# Fitting a nanobody to the protease inhibitor Inh

How can a binder cover exposed hydrophobic side chains without stranding the acidic groups beside them? That is the problem at this site on the protease inhibitor Inh from Hasllibacter halocynthiae, where strands and loops present both. All structures and binding effects here are computed predictions; none is a laboratory measurement.

Target sequence: MTRAPALLLVLLAALPAAAQQSLTPDEFLDRLAPGSAIFAYPGDGDFIGAEEFLSRERSIYAHHDGTCAVGFLSVEGPQLCFDYPDLAPGQTRHCWWPFEDGGALFVRSVDDPSHVQEVTPSDVPVACEGRPTA

Starting nanobody: QVQLQESGGGLVQAGGSLRLSCAASGTIRGIVAEGWYRQAPGKEREFVATIILSDKTYYADSVKGRFTISRDNAKNTVYLQMNSLKPEDTAVYYCAVINLALPPRKYWGQGTQVTVSS

In silico complex, binder last:
Amino acid sequence: MTRAPALLLVLLAALPAAAQQSLTPDEFLDRLAPGSAIFAYPGDGDFIGAEEFLSRERSIYAHHDGTCAVGFLSVEGPQLCFDYPDLAPGQTRHCWWPFEDGGALFVRSVDDPSHVQEVTPSDVPVACEGRPTA
Amino acid sequence: QVQLQESGGGLVQAGGSLRLSCAASGTIRGIVAEGWYRQAPGKEREFVATIILSDKTYYADSVKGRFTISRDNAKNTVYLQMNSLKPEDTAVYYCAVINLALPPRKYWGQGTQVTVSS
Repeated sequence: MTRAPALLLVLLAALPAAAQQSLTPDEFLDRLAPGSAIFAYPGDGDFIGAEEFLSRERSIYAHHDGTCAVGFLSVEGPQLCFDYPDLAPGQTRHCWWPFEDGGALFVRSVDDPSHVQEVTPSDVPVACEGRPTA
Repeated sequence: QVQLQESGGGLVQAGGSLRLSCAASGTIRGIVAEGWYRQAPGKEREFVATIILSDKTYYADSVKGRFTISRDNAKNTVYLQMNSLKPEDTAVYYCAVINLALPPRKYWGQGTQVTVSS
């Protein structure tokens, strides 16, 4: 006796997969460069840092501790990578997967995928001492 | 140089309401986020509410539905409307901003005391 298998495939469709959309690095930069972005924790909006994108390849980064650094951007497949050669060892390179969710912009850390930052565009330049002008 | 002046604190009975204000002056053009934090004696400072340039707001779970953050850009002032106050809301409340025209960190006010009596 072969009964039709229980077709229980309906129940998991309630997952919120439709809320997040991957962005290519170029799509992400199209929204932000040139310009600034504020990076924050998604749950409480607590400030992590700010990036001024001088171009698609250069930035000024300011951390919540007041540290400022020149950033160099590269597109590496689906990843947007930032290199900050003036920061301490182990802090010089960070790669991210950009995405959007409900109209908001986010980045997910490649090195720690549980780490997500919310990105808010701004037209306010980042003020740092020793800021490059070129 | 940004200066933040909190006001509106005081003593109130449980179930009552207060409105805190934070007036910003000095280098204000760079402000991109504004928030309220609180610290009870012997406890760590905790997040209460934030409003960012897009007017998106964030609230701690303990205050959702009771507190409302808002901003009046003409007055460079952010408000915290606190309703249905409880004794556990007793704390010093601090205003803070993120200002990109200065080193981009939190810049703090002096704090205002809120005491909720039972």

Numbering is sequential along each chain, not by an antibody scheme. Every change is made in the nanobody's binding loops, CDR1 to CDR3, and judged against the current lead, initially the starting design.

## Step 1: Position 101

Changing alanine 101 to glycine in CDR3 lowers predicted affinity. The alanine only grazes the target's Ala127, yet the variant has no reliable modelled pose. Glycine may make the loop too flexible, and the alanine stays.

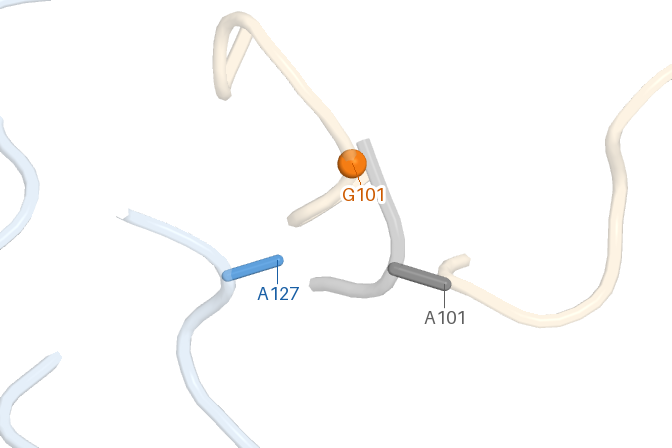
Alanine 101 to glycine near target Ala127, with old side chains gray, new ones orange and target residues blue. These views use one predicted model apiece and draw its polar contacts as dashes; the discussion ignores those that don't recur across predictions.

## Step 2: Position 104

Proline 104 to valine, also in CDR3, brings a large predicted gain and becomes the current lead. Proline rests on the target's Ala62; valine keeps that contact and reaches target Phe47, which the binder's Leu100 now meets too. A branched hydrocarbon probably covers this aromatic ring better.

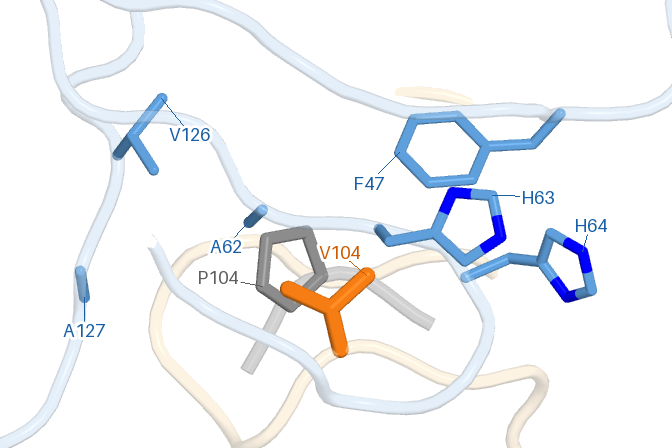
Proline 104 to valine, with target Phe47, Ala62, His63 and His64.

## Step 3: Position 30

With glycine 30 to serine in CDR1, predicted affinity increases sharply, and the change is kept. Both residues merely brush the target's Val124, but the pose shifts. Binder Val32 and Ala33 settle against target Phe47 as Leu100 leaves it, and binder Thr50 meets target Gly45. The benefit appears indirect, perhaps through a more constrained loop.

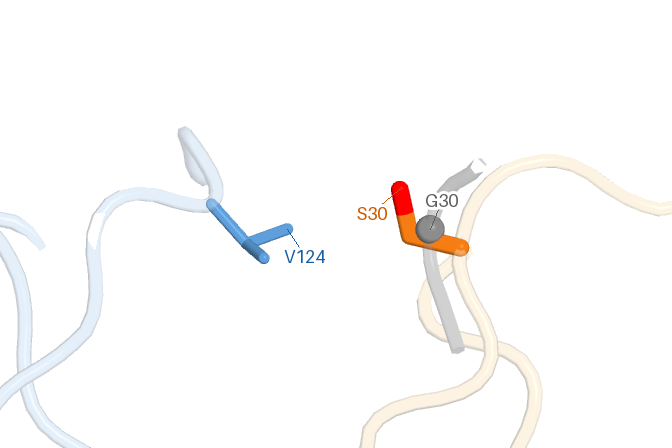
Glycine 30 to serine beside target Val124.

## Step 4: Positions 33, 98 and 105

Together, alanine 33 to isoleucine, isoleucine 98 to valine and arginine 105 to lysine leave predicted affinity about level. Positions 33 and 98 still touch target Phe47, Ile33 adds target Ile38, and position 105 makes no lasting contact either way. However, binder Val32 loses Phe47 while Leu100 regains it, suggesting that packing is mostly redistributed. The current lead stands.

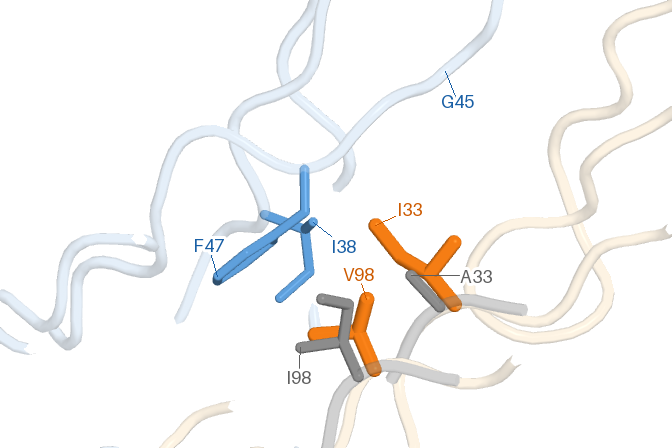
Alanine 33 to isoleucine and isoleucine 98 to valine, with target Ile38, Gly45 and Phe47.

## Step 5: Position 103

Proline 103 to serine in CDR3 is predicted to be very damaging and is dropped. Proline lies against the target's Gly66, whereas serine only skims Ala127. Farther away, binder Ala33 loses target Phe47, and Thr50 loses both Gly45 and its hydrogen bond to the target's Asp44 backbone. A polar residue here may unsettle how the nanobody sits.

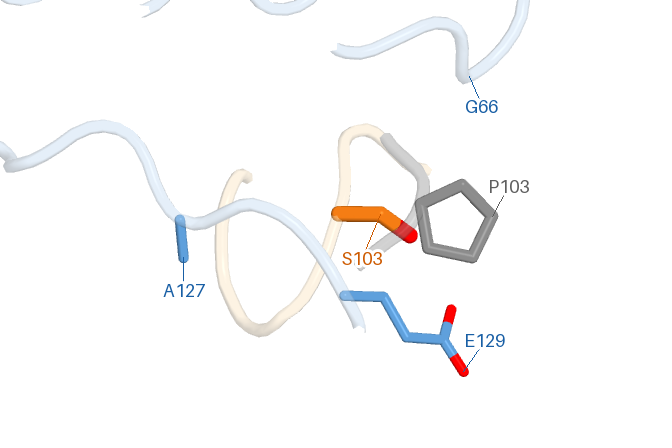
Proline 103 to serine, with target Gly66, Ala127 and Glu129.

## Step 6: Positions 29, 32 and 53

Arginine 29 to methionine, valine 32 to lysine and leucine 53 to tryptophan cause a large predicted loss and are discarded. No dependable pose emerges. Beforehand, Arg29 is peripheral, Val32 nestles among target Ile38, Phe47 and Val124, and Leu53 touches target Ile38 and Ser122. Burying lysine's charge or fitting tryptophan's bulk could be costly, but their effects cannot be separated.

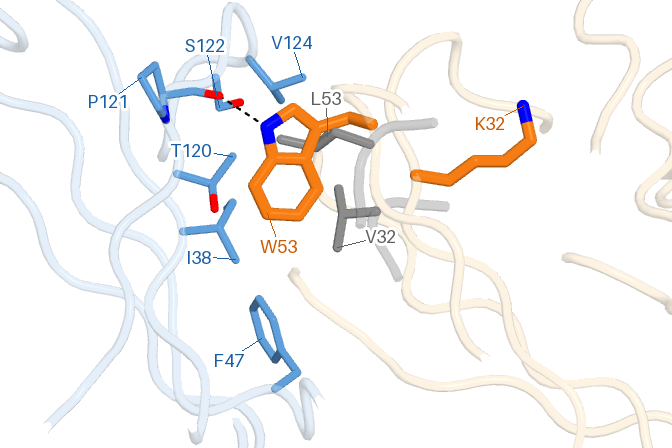
Leucine 53 to tryptophan and valine 32 to lysine, with target Ile38, Phe47, Ser122 and Val124.

## Step 7: Positions 33, 53 and 98

The combination of alanine 33 to serine, leucine 53 to glycine and isoleucine 98 to valine is expected to enhance affinity, and becomes the current lead. Ser33 leaves target Phe47 and sits lightly by Gly45, while Gly53 gives up target Ile38 and Ser122. Val98 stays on Phe47, and binder Leu100 returns to it, though Pro103 eases off target Gly66. Smaller residues may allow a better fit, but no single change can be credited.

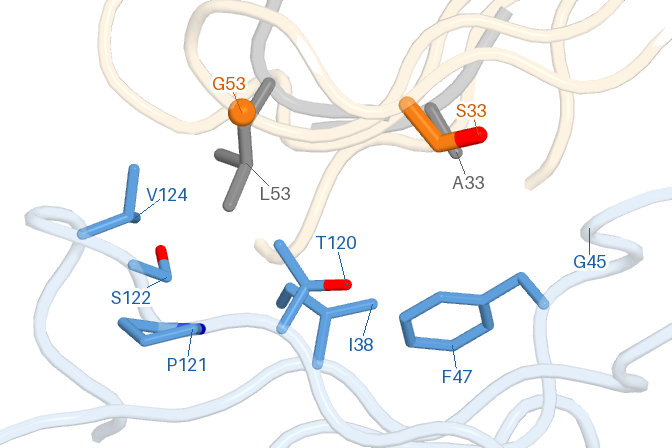
Leucine 53 to glycine and alanine 33 to serine, with target Ile38, Gly45, Phe47 and Ser122.

## Step 8: Position 58

Predicted affinity decreases with tyrosine 58 to threonine in CDR2, so tyrosine remains. Its ring spreads over the target's Pro42, Asp44, Gly45 and Glu118, and it hydrogen-bonds to Glu118. Threonine retains only Asp44. It also carries a hydroxyl, but seems too short to bridge this acidic surface.

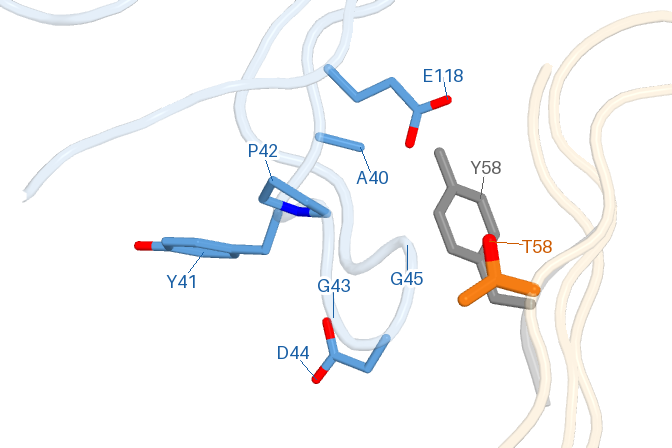
Tyrosine 58 to threonine, with target Pro42, Asp44, Gly45 and Glu118.

## Step 9: Position 32

Valine 32 to serine in CDR1 gives a predicted loss and is not kept. Serine still touches the target's Ile38 but lets go of Phe47 and Val124, and binder Val104 slips off target Ala62. A small polar side chain is probably poor cover for this hydrophobic cluster.

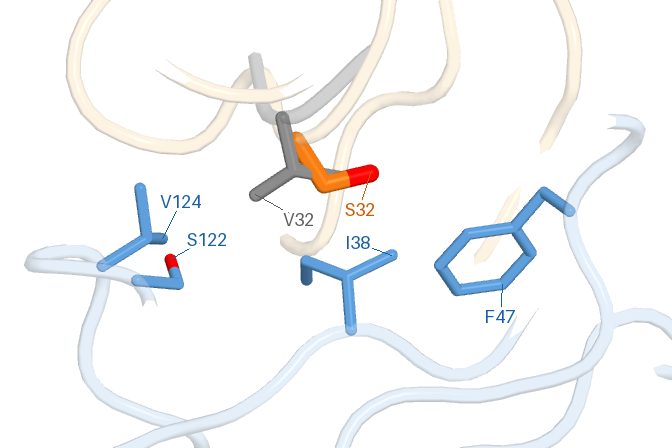
Valine 32 to serine, with target Ile38, Phe47 and Val124.

## Step 10: Position 103

Proline 103 to alanine is predicted to be tolerated, without displacing the current lead. Proline by now hardly touches target Gly66, and alanine leans on target Arg131. Binder Val104 gains target His63 while Leu102 loses Cys128. The proline ring thus looks dispensable here. Serine's earlier cost could reflect its polarity or the different lead it was tried in.

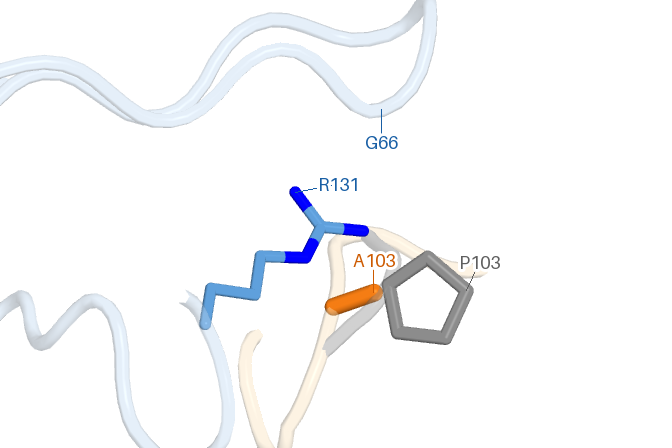
Proline 103 to alanine, with target Gly66 and Arg131.

## Step 11: Position 33

Serine 33 to lysine in CDR1 is expected to reduce affinity, and serine stays. Where serine just grazes the target's Gly45, lysine hydrogen-bonds to that backbone and forms a salt bridge with target Asp46. But binder Lys106 loses its own bridge to Asp46, and Thr50 loses Gly45. The new charge apparently competes for a partner already taken.

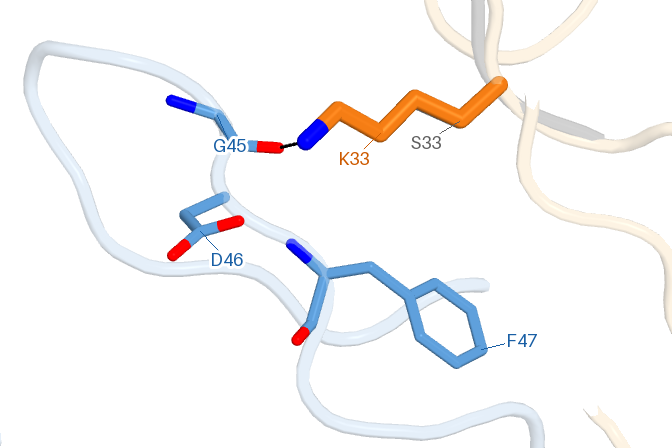
Serine 33 to lysine, with target Gly45, Asp46 and Phe47.

## Step 12: Positions 29, 30 and 31

Predicted affinity is lower after arginine 29 to lysine, serine 30 to isoleucine and isoleucine 31 to tyrosine, so none is carried forward. All the original residues skirt the target's Val124. Ile30 now presses against it, Tyr31 stays marginal and Lys29 drifts clear, while binder Val104 loses target Ala62. These contacts do not clearly explain the result.

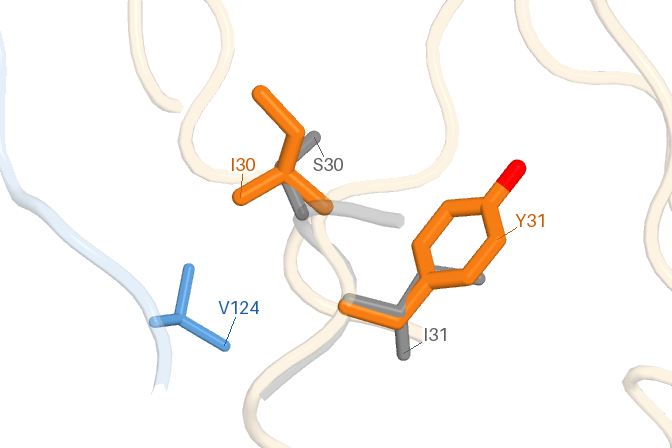
Serine 30 to isoleucine and isoleucine 31 to tyrosine beside target Val124.

## Step 13: Position 29

Arginine 29 to phenylalanine in CDR1 makes little difference to predicted affinity, and the current lead holds. Either side chain only brushes target Val124, which may explain why such different chemistries are interchangeable. Binder Val104 again leaves target Ala62, so losing that contact need not be costly.

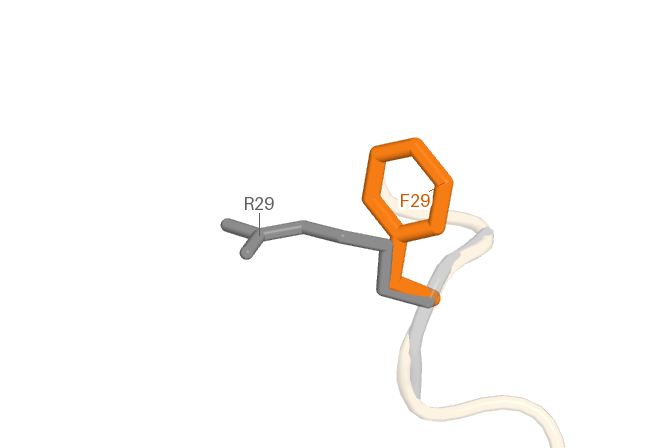
Arginine 29 to phenylalanine, with no target residue near enough to draw.

## Step 14: Positions 56, 58 and 104

For lysine 56 to serine, tyrosine 58 to threonine and valine 104 to threonine, predicted affinity is far lower, and the set is rejected. Ser56 trades a salt bridge with target Glu118 for a hydrogen bond and contact with Thr120. Thr58 again holds only target Asp44, and Thr104 abandons target Phe47 and Ala62. The pose shifts, and new hydrogen bonds from binder Ser54 to target Pro121 apparently cannot compensate. Only the tyrosine change is known to carry a predicted cost alone.

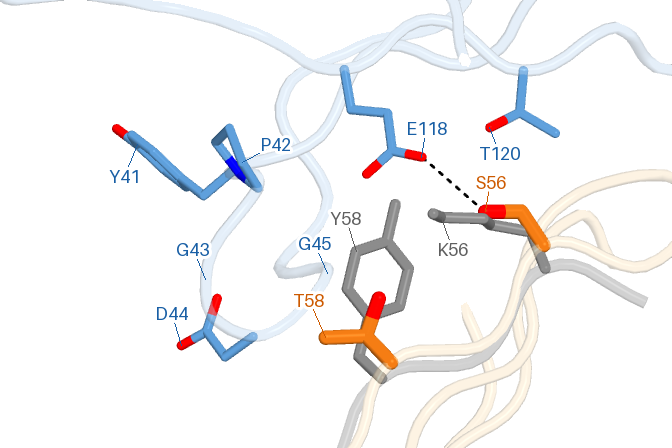
Tyrosine 58 to threonine and lysine 56 to serine, with target Pro42, Asp44, Glu118 and Thr120.

## Step 15: Positions 30, 52 and 58

Serine 30 to alanine, isoleucine 52 to proline and tyrosine 58 to arginine produce a steep predicted loss and are set aside. Position 30 stays peripheral. Pro52 barely reaches target Ile38, Gly45 and Thr120, which isoleucine covers. Arg58 forms a salt bridge with target Glu118, but binder Lys56 loses its own, and the tyrosine's contacts with target Pro42, Asp44 and Gly45 vanish. Together, the changes seem to sacrifice packing merely to relocate an ion pair.

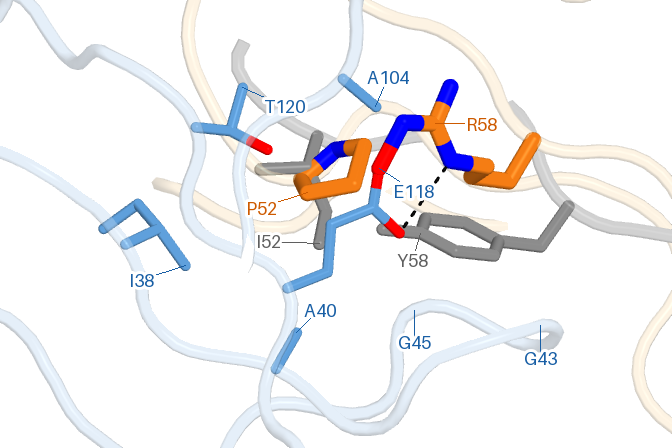
Tyrosine 58 to arginine and isoleucine 52 to proline, with target Ile38, Gly45, Glu118 and Thr120.

## Step 16: Position 102

Leucine 102 to methionine in CDR3 is predicted to be roughly neutral, and leucine is retained. Leucine touches the target's Cys68 and Cys128, methionine only Cys68. Either nonpolar chain seems adequate here.

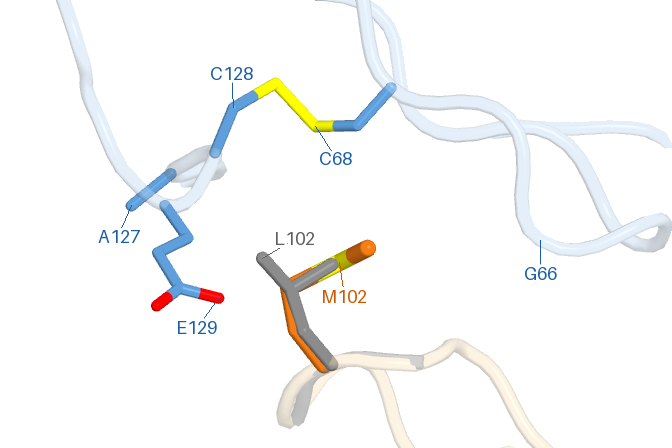
Leucine 102 to methionine, with target Cys68 and Cys128.

## The resulting design

The best design overall comes from step 7 and carries Ser30, Ser33, Gly53, Val98 and Val104. Its predicted affinity is far higher than at the start, and its interface is modelled with confidence.

Final nanobody: QVQLQESGGGLVQAGGSLRLSCAASGTIRSIVSEGWYRQAPGKEREFVATIIGSDKTYYADSVKGRFTISRDNAKNTVYLQMNSLKPEDTAVYYCAVVNLALPVRKYWGQGTQVTVSS

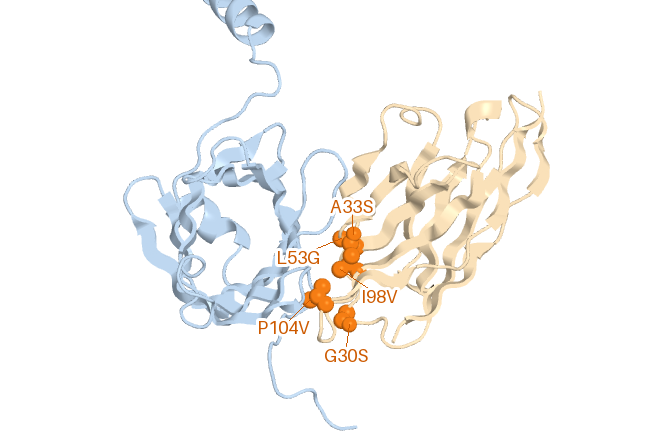
The final complex, with the target pale blue, the nanobody pale orange and side chains that differ from the start as orange spheres.

## What this target wants

The predictions favor aliphatic side chains around the target's Phe47, supplied by binder Val32, Val98, Leu100 and Val104. Binder Val32 and Ile52 also cover target Ile38, and leucine or methionine at 102 suits target Cys68. Along the acidic surface, they favor Tyr58 lying across the target's Pro42 to Gly45 loop and hydrogen-bonding to Glu118. Binder Thr50 holds the target's Asp44 backbone, while Lys56 pairs with target Glu118 and Lys106 with target Asp46.

Away from the main packing, the predictions favor serine over glycine at binder position 30 and accept small residues at 33 and 53, while position 29 looks permissive. They argue against glycine at 101, serine at 32 or 103, shortening Tyr58, and adding positive charges that compete for acids already paired.